Substitutions in a nanobody designed against Ignicoccus hospitalis transcription factor E

The target was the HTH TFE/IIEalpha-type domain of transcription factor E from the archaeon Ignicoccus hospitalis. The site considered here spanned strands, loops and parts of helices, with a mixture of charged, aromatic and aliphatic side chains.

Target sequence: PLEELLEFVRSVAGEDGVRVFKELMRYEDISEEQLTETLGMKPNDVRRALYKLERYGLVRNYKIRNENDGTYIYYWYVDRETLN

Starting nanobody (VHH) sequence: EVQLVESGGGLVQPGGSLRLSCAASGFTLSNTQSIHWVRRAPGKGEELVARIRIFNGYTYYADSVKGRFTISADISKNTAYLQMNSLRVEDTAVYYCARGAPGVPVPLDIGDFAHWGQGTLVTVSS

A model of the two together, with the target as the first chain:
Amino acid sequence: PLEELLEFVRSVAGEDGVRVFKELMRYEDISEEQLTETLGMKPNDVRRALYKLERYGLVRNYKIRNENDGTYIYYWYVDRETLN
Amino acid sequence: EVQLVESGGGLVQPGGSLRLSCAASGFTLSNTQSIHWVRRAPGKGEELVARIRIFNGYTYYADSVKGRFTISADISKNTAYLQMNSLRVEDTAVYYCARGAPGVPVPLDIGDFAHWGQGTLVTVSS
């Protein structure tokens, strides 16, 4: 159930991890910048939480190149396959 | 001038197979989050049939097509595909491919797609 999942999230990524994970669950995928903006958290706190969650296979990312300047934008999503 | 062009539809008997193609132009699949196949049967609404997330290959299939349809993408040809096997009369529909957009809420709403093709008709009848 969701409650047990969120307790696990809290144990591995703290309250910041819970906030980030719950917000990610609302989207198919979302950039770190959009996620930071919607949560109103400090960017470094969001990034730290994301990497903690990734370490346990709860979230994944991919990158898309901005064709205007060649930089990459990273998008994050909940790995629903791993949750089972 | 982003475009998605579906092809490969036609008339086929129940139990037959068809392979639909979705050729992309004006953008690259390698720079795309996901490609979806959506169908609209006569007199019915839209049904999300299949989705592929480009960068990791994860797929989703509607229960009505699981085990019979396979979505794929060929980056080098900038084309996505829907392999449809064991076709049934109920699969008769116009099939559209659509490009996914970032920040799309869950559950996935058909209206959230950034770009759609014009569709290709699949008719399954005896």
């Amino acid at each position: 159930p969701l409650e047990e999942l969120l307790e696990f999230v809290r144990s591995v990524a703290g309250e910041d991890g819970v906030r980030v994970f719950k917000e990610l669950m609302r989207y198919e995928d979302i950039s770190e910048e959009q996620l930071t903006e919607t949560l109103g958290m400090k960017p470094n706190d969001v990034r730290r939480a994301l990497y903690k969650l990734e370490r346990y296979g709860l979230v994944r990312n991919y990158k898309i190149r901005n064709e205007n300047d060649g930089t990459y934008i990273y998008y994050w999503y909940v790995d629903r396959e791993t949750l089972n | 001038e982003v475009q998605l062009v579906e092809s490969g539809g036609g008339l086929v008997q129940p139990g037959g197979s068809l392979r639909l193609s979705c050729a992309a132009s004006g953008f690259t699949l390698s720079n795309t989050q996901s490609i979806h196949w959506v169908r609209r049967a006569p007199g019915k609404g839209e049904e999300l049939v299949a989705r592929i997330r480009i960068f990791n290959g994860y797929t989703y299939y509607a229960d009505s097509v699981k085990g019979r349809f396979t979505i794929s993408a060929d980056i080098s040809k900038n084309t996505a595909y829907l392999q449809m096997n064991s076709l049934r009369v109920e699969d008769t529909a116009v099939y559209y491919c659509a490009r996914g957009a970032p920040g799309v809420p869950v559950p996935l709403d058909i209206g959230d797609f950034a770009h759609w093709g014009q569709g290709t008709l699949v008719t399954v009848s005896s």

All structures and binding effects described here were predicted by computation, not measured in a laboratory. Residues were numbered sequentially along each chain rather than by an antibody scheme. Each variant was made from the current lead and compared with it, beginning with the starting nanobody, which could not be placed reliably on the target.

With L108Y, in CDR3, predicted binding went up. The nanobody now took a defined position, with Y108 resting against target E28. Tyrosine offers a broad ring and a hydroxyl group, which plausibly suited this polar loop better than leucine did. The variant became the current lead.

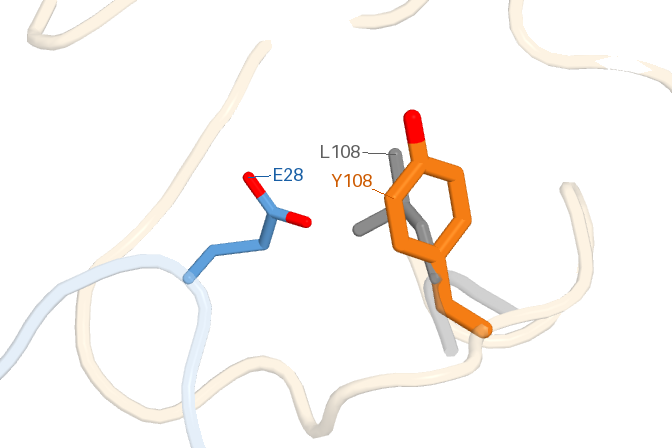
L108Y beside target E28, with the old side chain in gray, the new one in orange and target residues in blue. Dashes in these pictures mark polar contacts in a single prediction; the text follows the consensus of the predictions, so the two can differ.

According to the model, V106I, also in CDR3, likely diminished binding. V106 had formed a backbone-to-backbone hydrogen bond with target R26 and lain against target Y27 and E28, whereas the variant had no dependable placement. Backbone pairing holds a side chain close to its partner, so there may have been little room for an extra methylene group. Valine was retained.

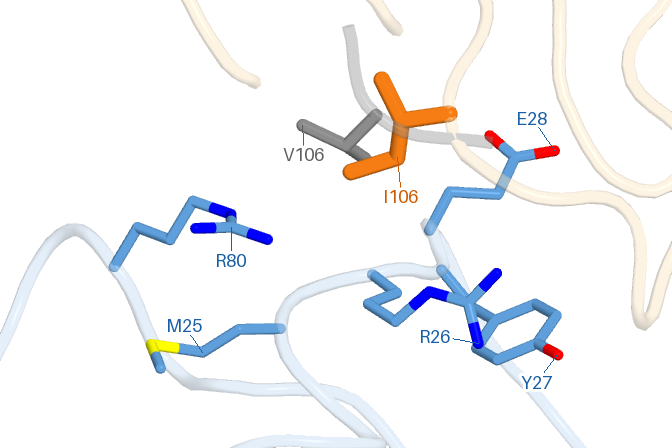
V106I with target M25, R26, Y27, E28 and R80.

When the CDR1 variant N31D/S34M was assessed, it was predicted to bind more strongly than the current lead. Binder N31 had only grazed target I64, but D31 lay against target R65 and formed a salt bridge with it. Binder S34 had lacked a consistent partner, while the longer M34 reached target E28 and D29.

The nanobody also shifted. Its Q33 left target Y62 to contact and hydrogen-bond with target Y75, and its R99 gained a salt bridge with target E67. Binder F55 lost contact with target I64, and binder Y58 lost a hydrogen bond to target R60. Charge pairing and added contact surface could both have helped, but neither substitution was tested alone. Both were carried forward.

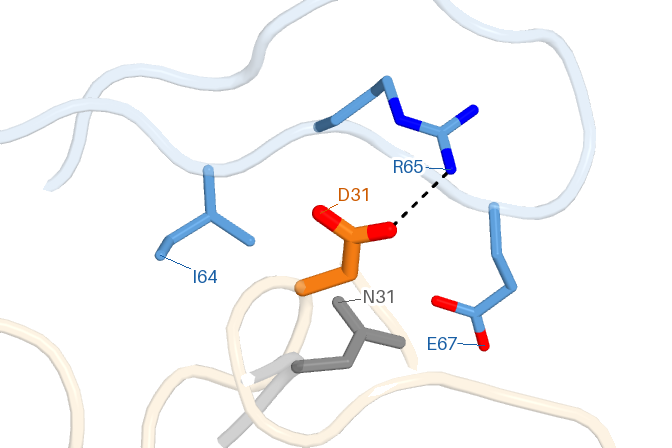
N31D with target I64, R65 and E67.

When V106I was made again on this new background, predicted binding fell sharply. In the current lead, V106 sat against target E28 and D29 and paired its backbone with theirs. With isoleucine, no reliable complex emerged, which again suggested a tight fit beside this loop. The substitution was discarded.

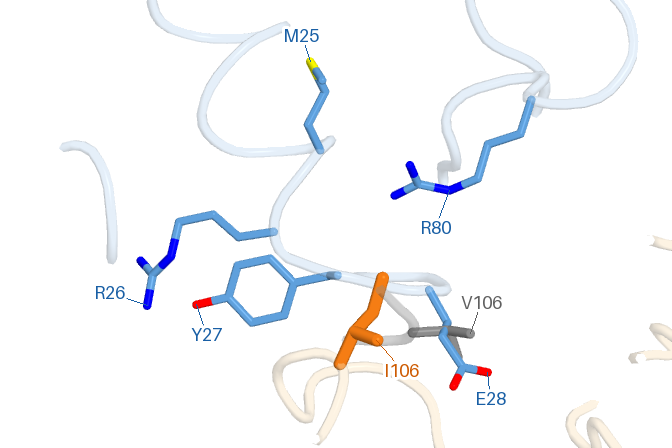
V106I shown with target residues M25 through E28 and R80.

The model indicated that D31S/V106I likely weakened binding greatly. Serine removed the charge that had paired with target R65, isoleucine enlarged the residue beside target E28 and D29, and the binding position became uncertain. Since V106I alone had caused a large predicted loss, the cost of D31S could not be judged. The current lead stood.

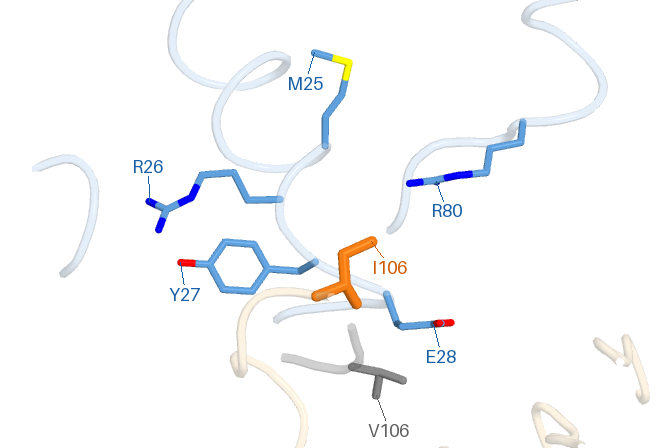
The V106I substitution of D31S/V106I, with target M25, R26, Y27, E28 and R80.

The CDR3 variant R99H was computed to bind far less strongly than the current lead. R99 had formed a salt bridge with target E67, and the variant had no well-defined position on the target. Histidine is shorter than arginine and mostly uncharged at neutral pH, so it probably could not sustain that pairing. Arginine was kept.

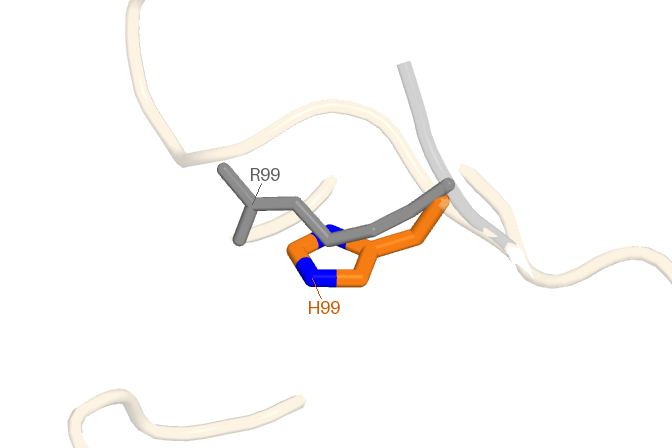
Close-up of R99H in the nanobody.

With R53T, in CDR2, predicted binding dropped steeply. R53 had formed salt bridges with target E28 and D29 while lying against target Y62 and Y77. The variant could not be placed with confidence. A short, neutral threonine presumably supplied neither the charge for the acidic loop nor the reach to the aromatic rings, and it was not adopted.

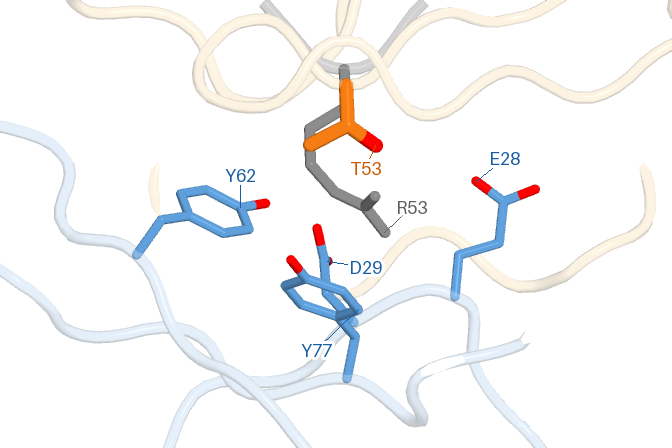
R53T with target E28, D29, Y62 and Y77.

By the model's account, N56Y, in CDR2, likely had little effect on binding. N56 had hydrogen-bonded to target Y77. Tyrosine instead leaned on target Y62 and K63 and hydrogen-bonded to the backbone of target K63 and I64. Binder Q33 gained a hydrogen bond to target Y62, and binder F55 moved from target Y62 to I64. However, the salt bridges from binder R53 to target E28 and from binder R99 to target E67 were lost, and binder D31 came near the similarly charged E67. The gains and losses appeared to cancel, and N56 stayed.

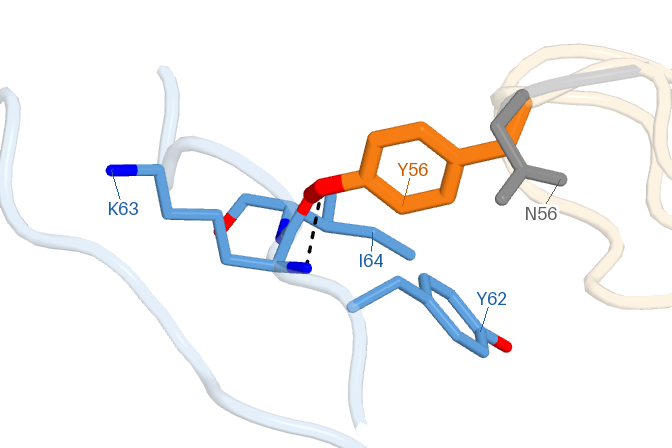
N56Y with target Y62, K63 and I64.

On assessment, the CDR3 variant P102V was expected to bind less strongly than the current lead. P102 had rested on target N66, whereas valine met target M25, R26 and L83 in a different binding arrangement. Proline restricts the backbone and may have held CDR3 in a shape suited to the earlier arrangement. It was retained.

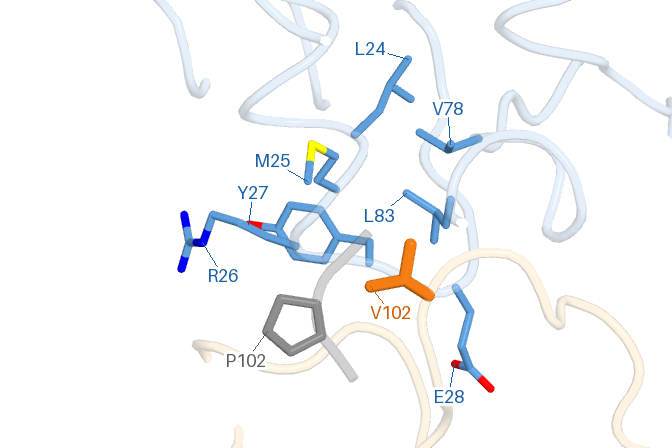
P102V with target residues L24 through E28, V78 and L83.

Predicted binding went down with N56F. The ring contacted target Y62 and I64, but the hydrogen bond to target Y77 was gone and the nanobody shifted. Binder H36 and R53 gained hydrogen bonds to target E28 and Y62, respectively, and binder F55 reached target I64. Meanwhile, binder Q33 lost its hold on target Y75, and binder M34 left target D29. Because asparagine and tyrosine had fared alike, a side chain able to hydrogen-bond seemed useful here. The current lead was unchanged.

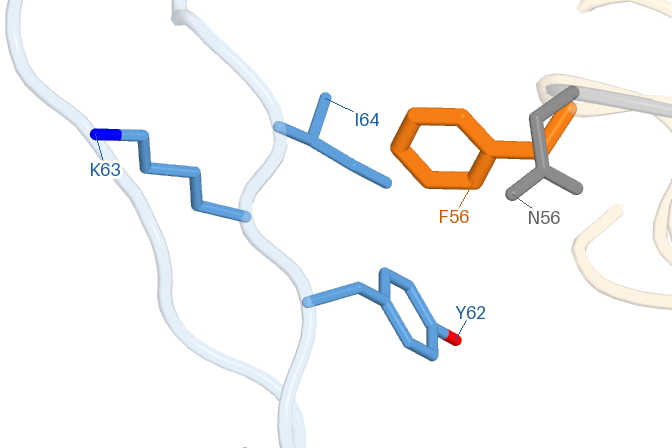
N56F with target Y62, K63 and I64.

The model suggested that P105W/V106R, in CDR3, likely diminished binding severely. P105 had nestled against target Y27, I30 and Q34, next to the backbone pairing between binder V106 and target E28 and D29. No credible placement remained. The much larger side chains may have crowded this close approach, although their separate effects were unresolved. Neither was kept.

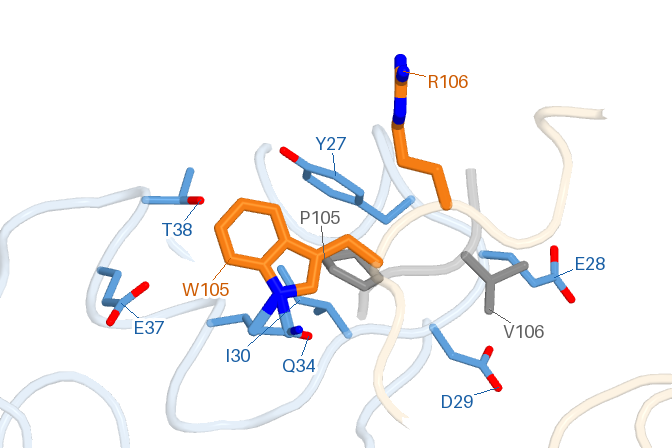
P105W/V106R with target Y27, E28, D29, I30 and Q34.

The CDR2 variant R51K was predicted to bind much more weakly than the current lead. R51 had lain against target E28 in a salt bridge, and with lysine the complex became poorly defined. As the positive charge was preserved, the reach or forked hydrogen-bonding geometry of arginine probably mattered. R51 was retained.

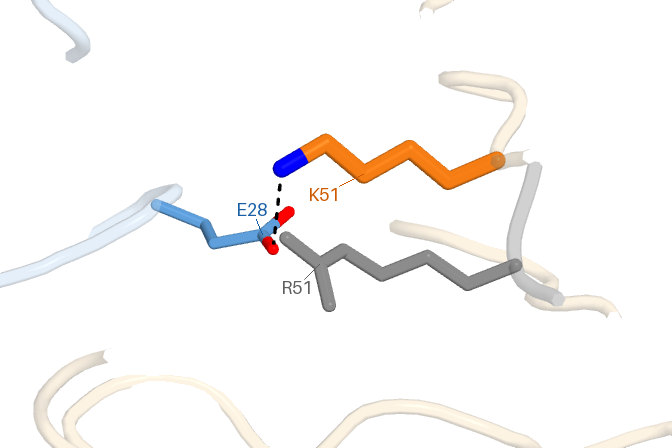
R51K with target E28.

With P105R/V106I, computed binding fell a long way. The contacts of P105 with target Y27, I30 and Q34, and of V106 with target E28 and D29, gave way to an uncertain placement. Arginine might have fitted poorly where a compact proline had sat, but V106I alone could have accounted for the result. The pair was set aside.

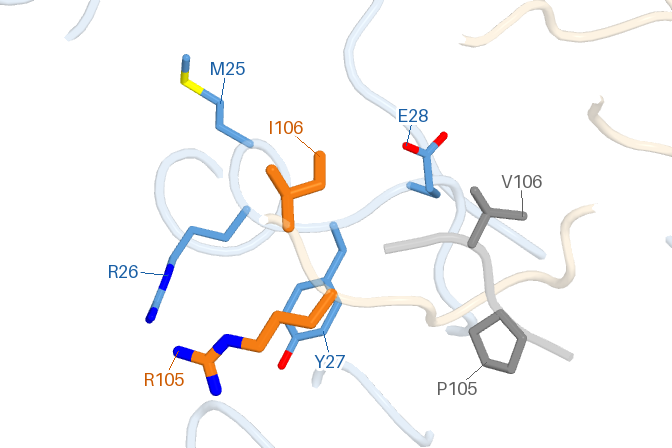
P105R/V106I with target M25, R26, Y27 and E28.

Judging from the model, Q33S, in CDR1, likely reduced binding. Glutamine had touched and hydrogen-bonded to target Y75, whereas serine contacted target E28 and hydrogen-bonded to target D29 as the nanobody shifted. Binder H36 and a backbone interaction at binder M34 added hydrogen bonds to target E28, but M34 left target D29. Binder R51 lost its contact and salt bridge with target E28 and approached the positively charged target R80. The new hydrogen bonds apparently did not offset these costs, and serine was not adopted.

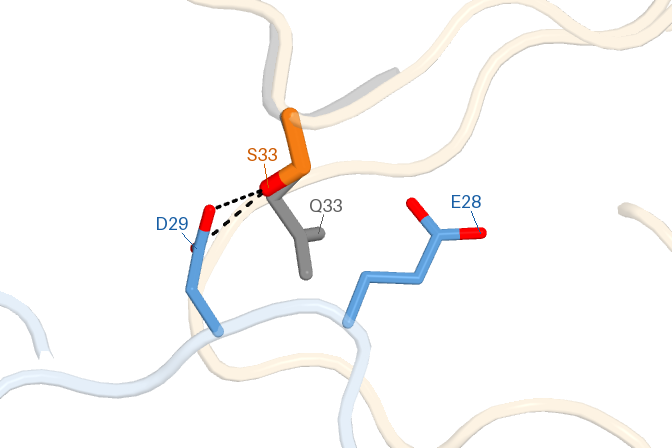
Q33S with target E28 and D29.

The Q33V variant was predicted to bind more strongly than the current lead. Valine gave up the hydrogen bond to target Y75 but stayed against its ring and also touched target D29 and I64. Binder F27 gained contact with target E67, binder V104 a backbone hydrogen bond to target Y75, and binder Y108 contact with target M25, while binder M34 left target D29. Taken with Q33S, this suggested that filling the space beside target Y75 mattered more than a side-chain hydrogen bond to it. Q33V was carried forward.

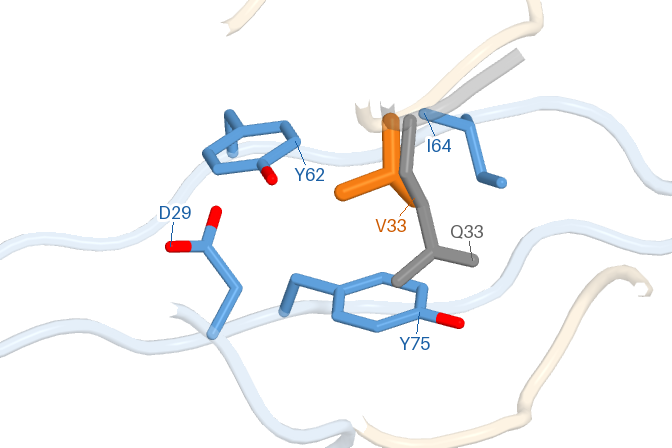
Q33V with target D29, Y62, I64 and Y75.

The best design overall was N31D/Q33V/S34M/L108Y. It was predicted to bind far better than the starting nanobody, although confidence in its modelled interface was only moderate.

Final sequence: EVQLVESGGGLVQPGGSLRLSCAASGFTLSDTVMIHWVRRAPGKGEELVARIRIFNGYTYYADSVKGRFTISADISKNTAYLQMNSLRVEDTAVYYCARGAPGVPVPYDIGDFAHWGQGTLVTVSS

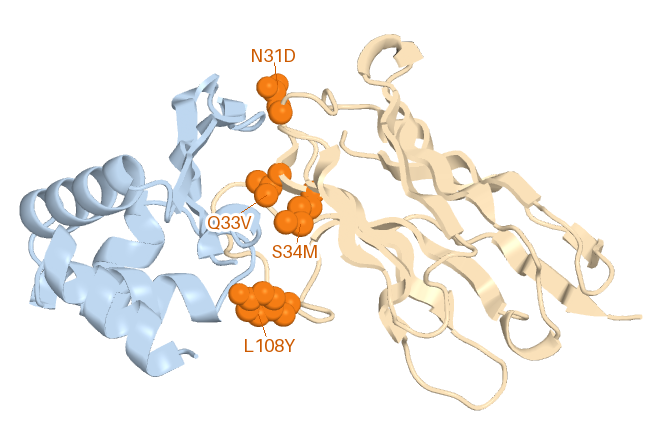
The final complex, with the target in pale blue, the nanobody in pale orange and the side chains that differ from the start as orange spheres.

Overall, the predictions favored a binder that surrounded the target's acidic E28 and D29 loop, with arginines at binder positions 51 and 53 and compact P105 and V106 permitting close backbone pairing. They also favored tyrosine at binder position 108, which in the final model lay against target M25 through E28 and R80 and hydrogen-bonded to R80 and to the backbone of M25 and Y27. Elsewhere, the preferred binder had R99 opposite target E67, a rigid P102 near target N66, a small hydrophobic V33 against target I64 and Y75, and a hydrogen-bonding side chain at position 56. An acidic D31 facing target R65 and a long M34 reaching target E28 were supported only as a pair. The predictions argued against enlarging binder V106, even to isoleucine, and against shorter replacements for the interface arginines, even lysine at position 51. They likewise disfavored serine at binder position 33, phenylalanine at 56 and valine at 102.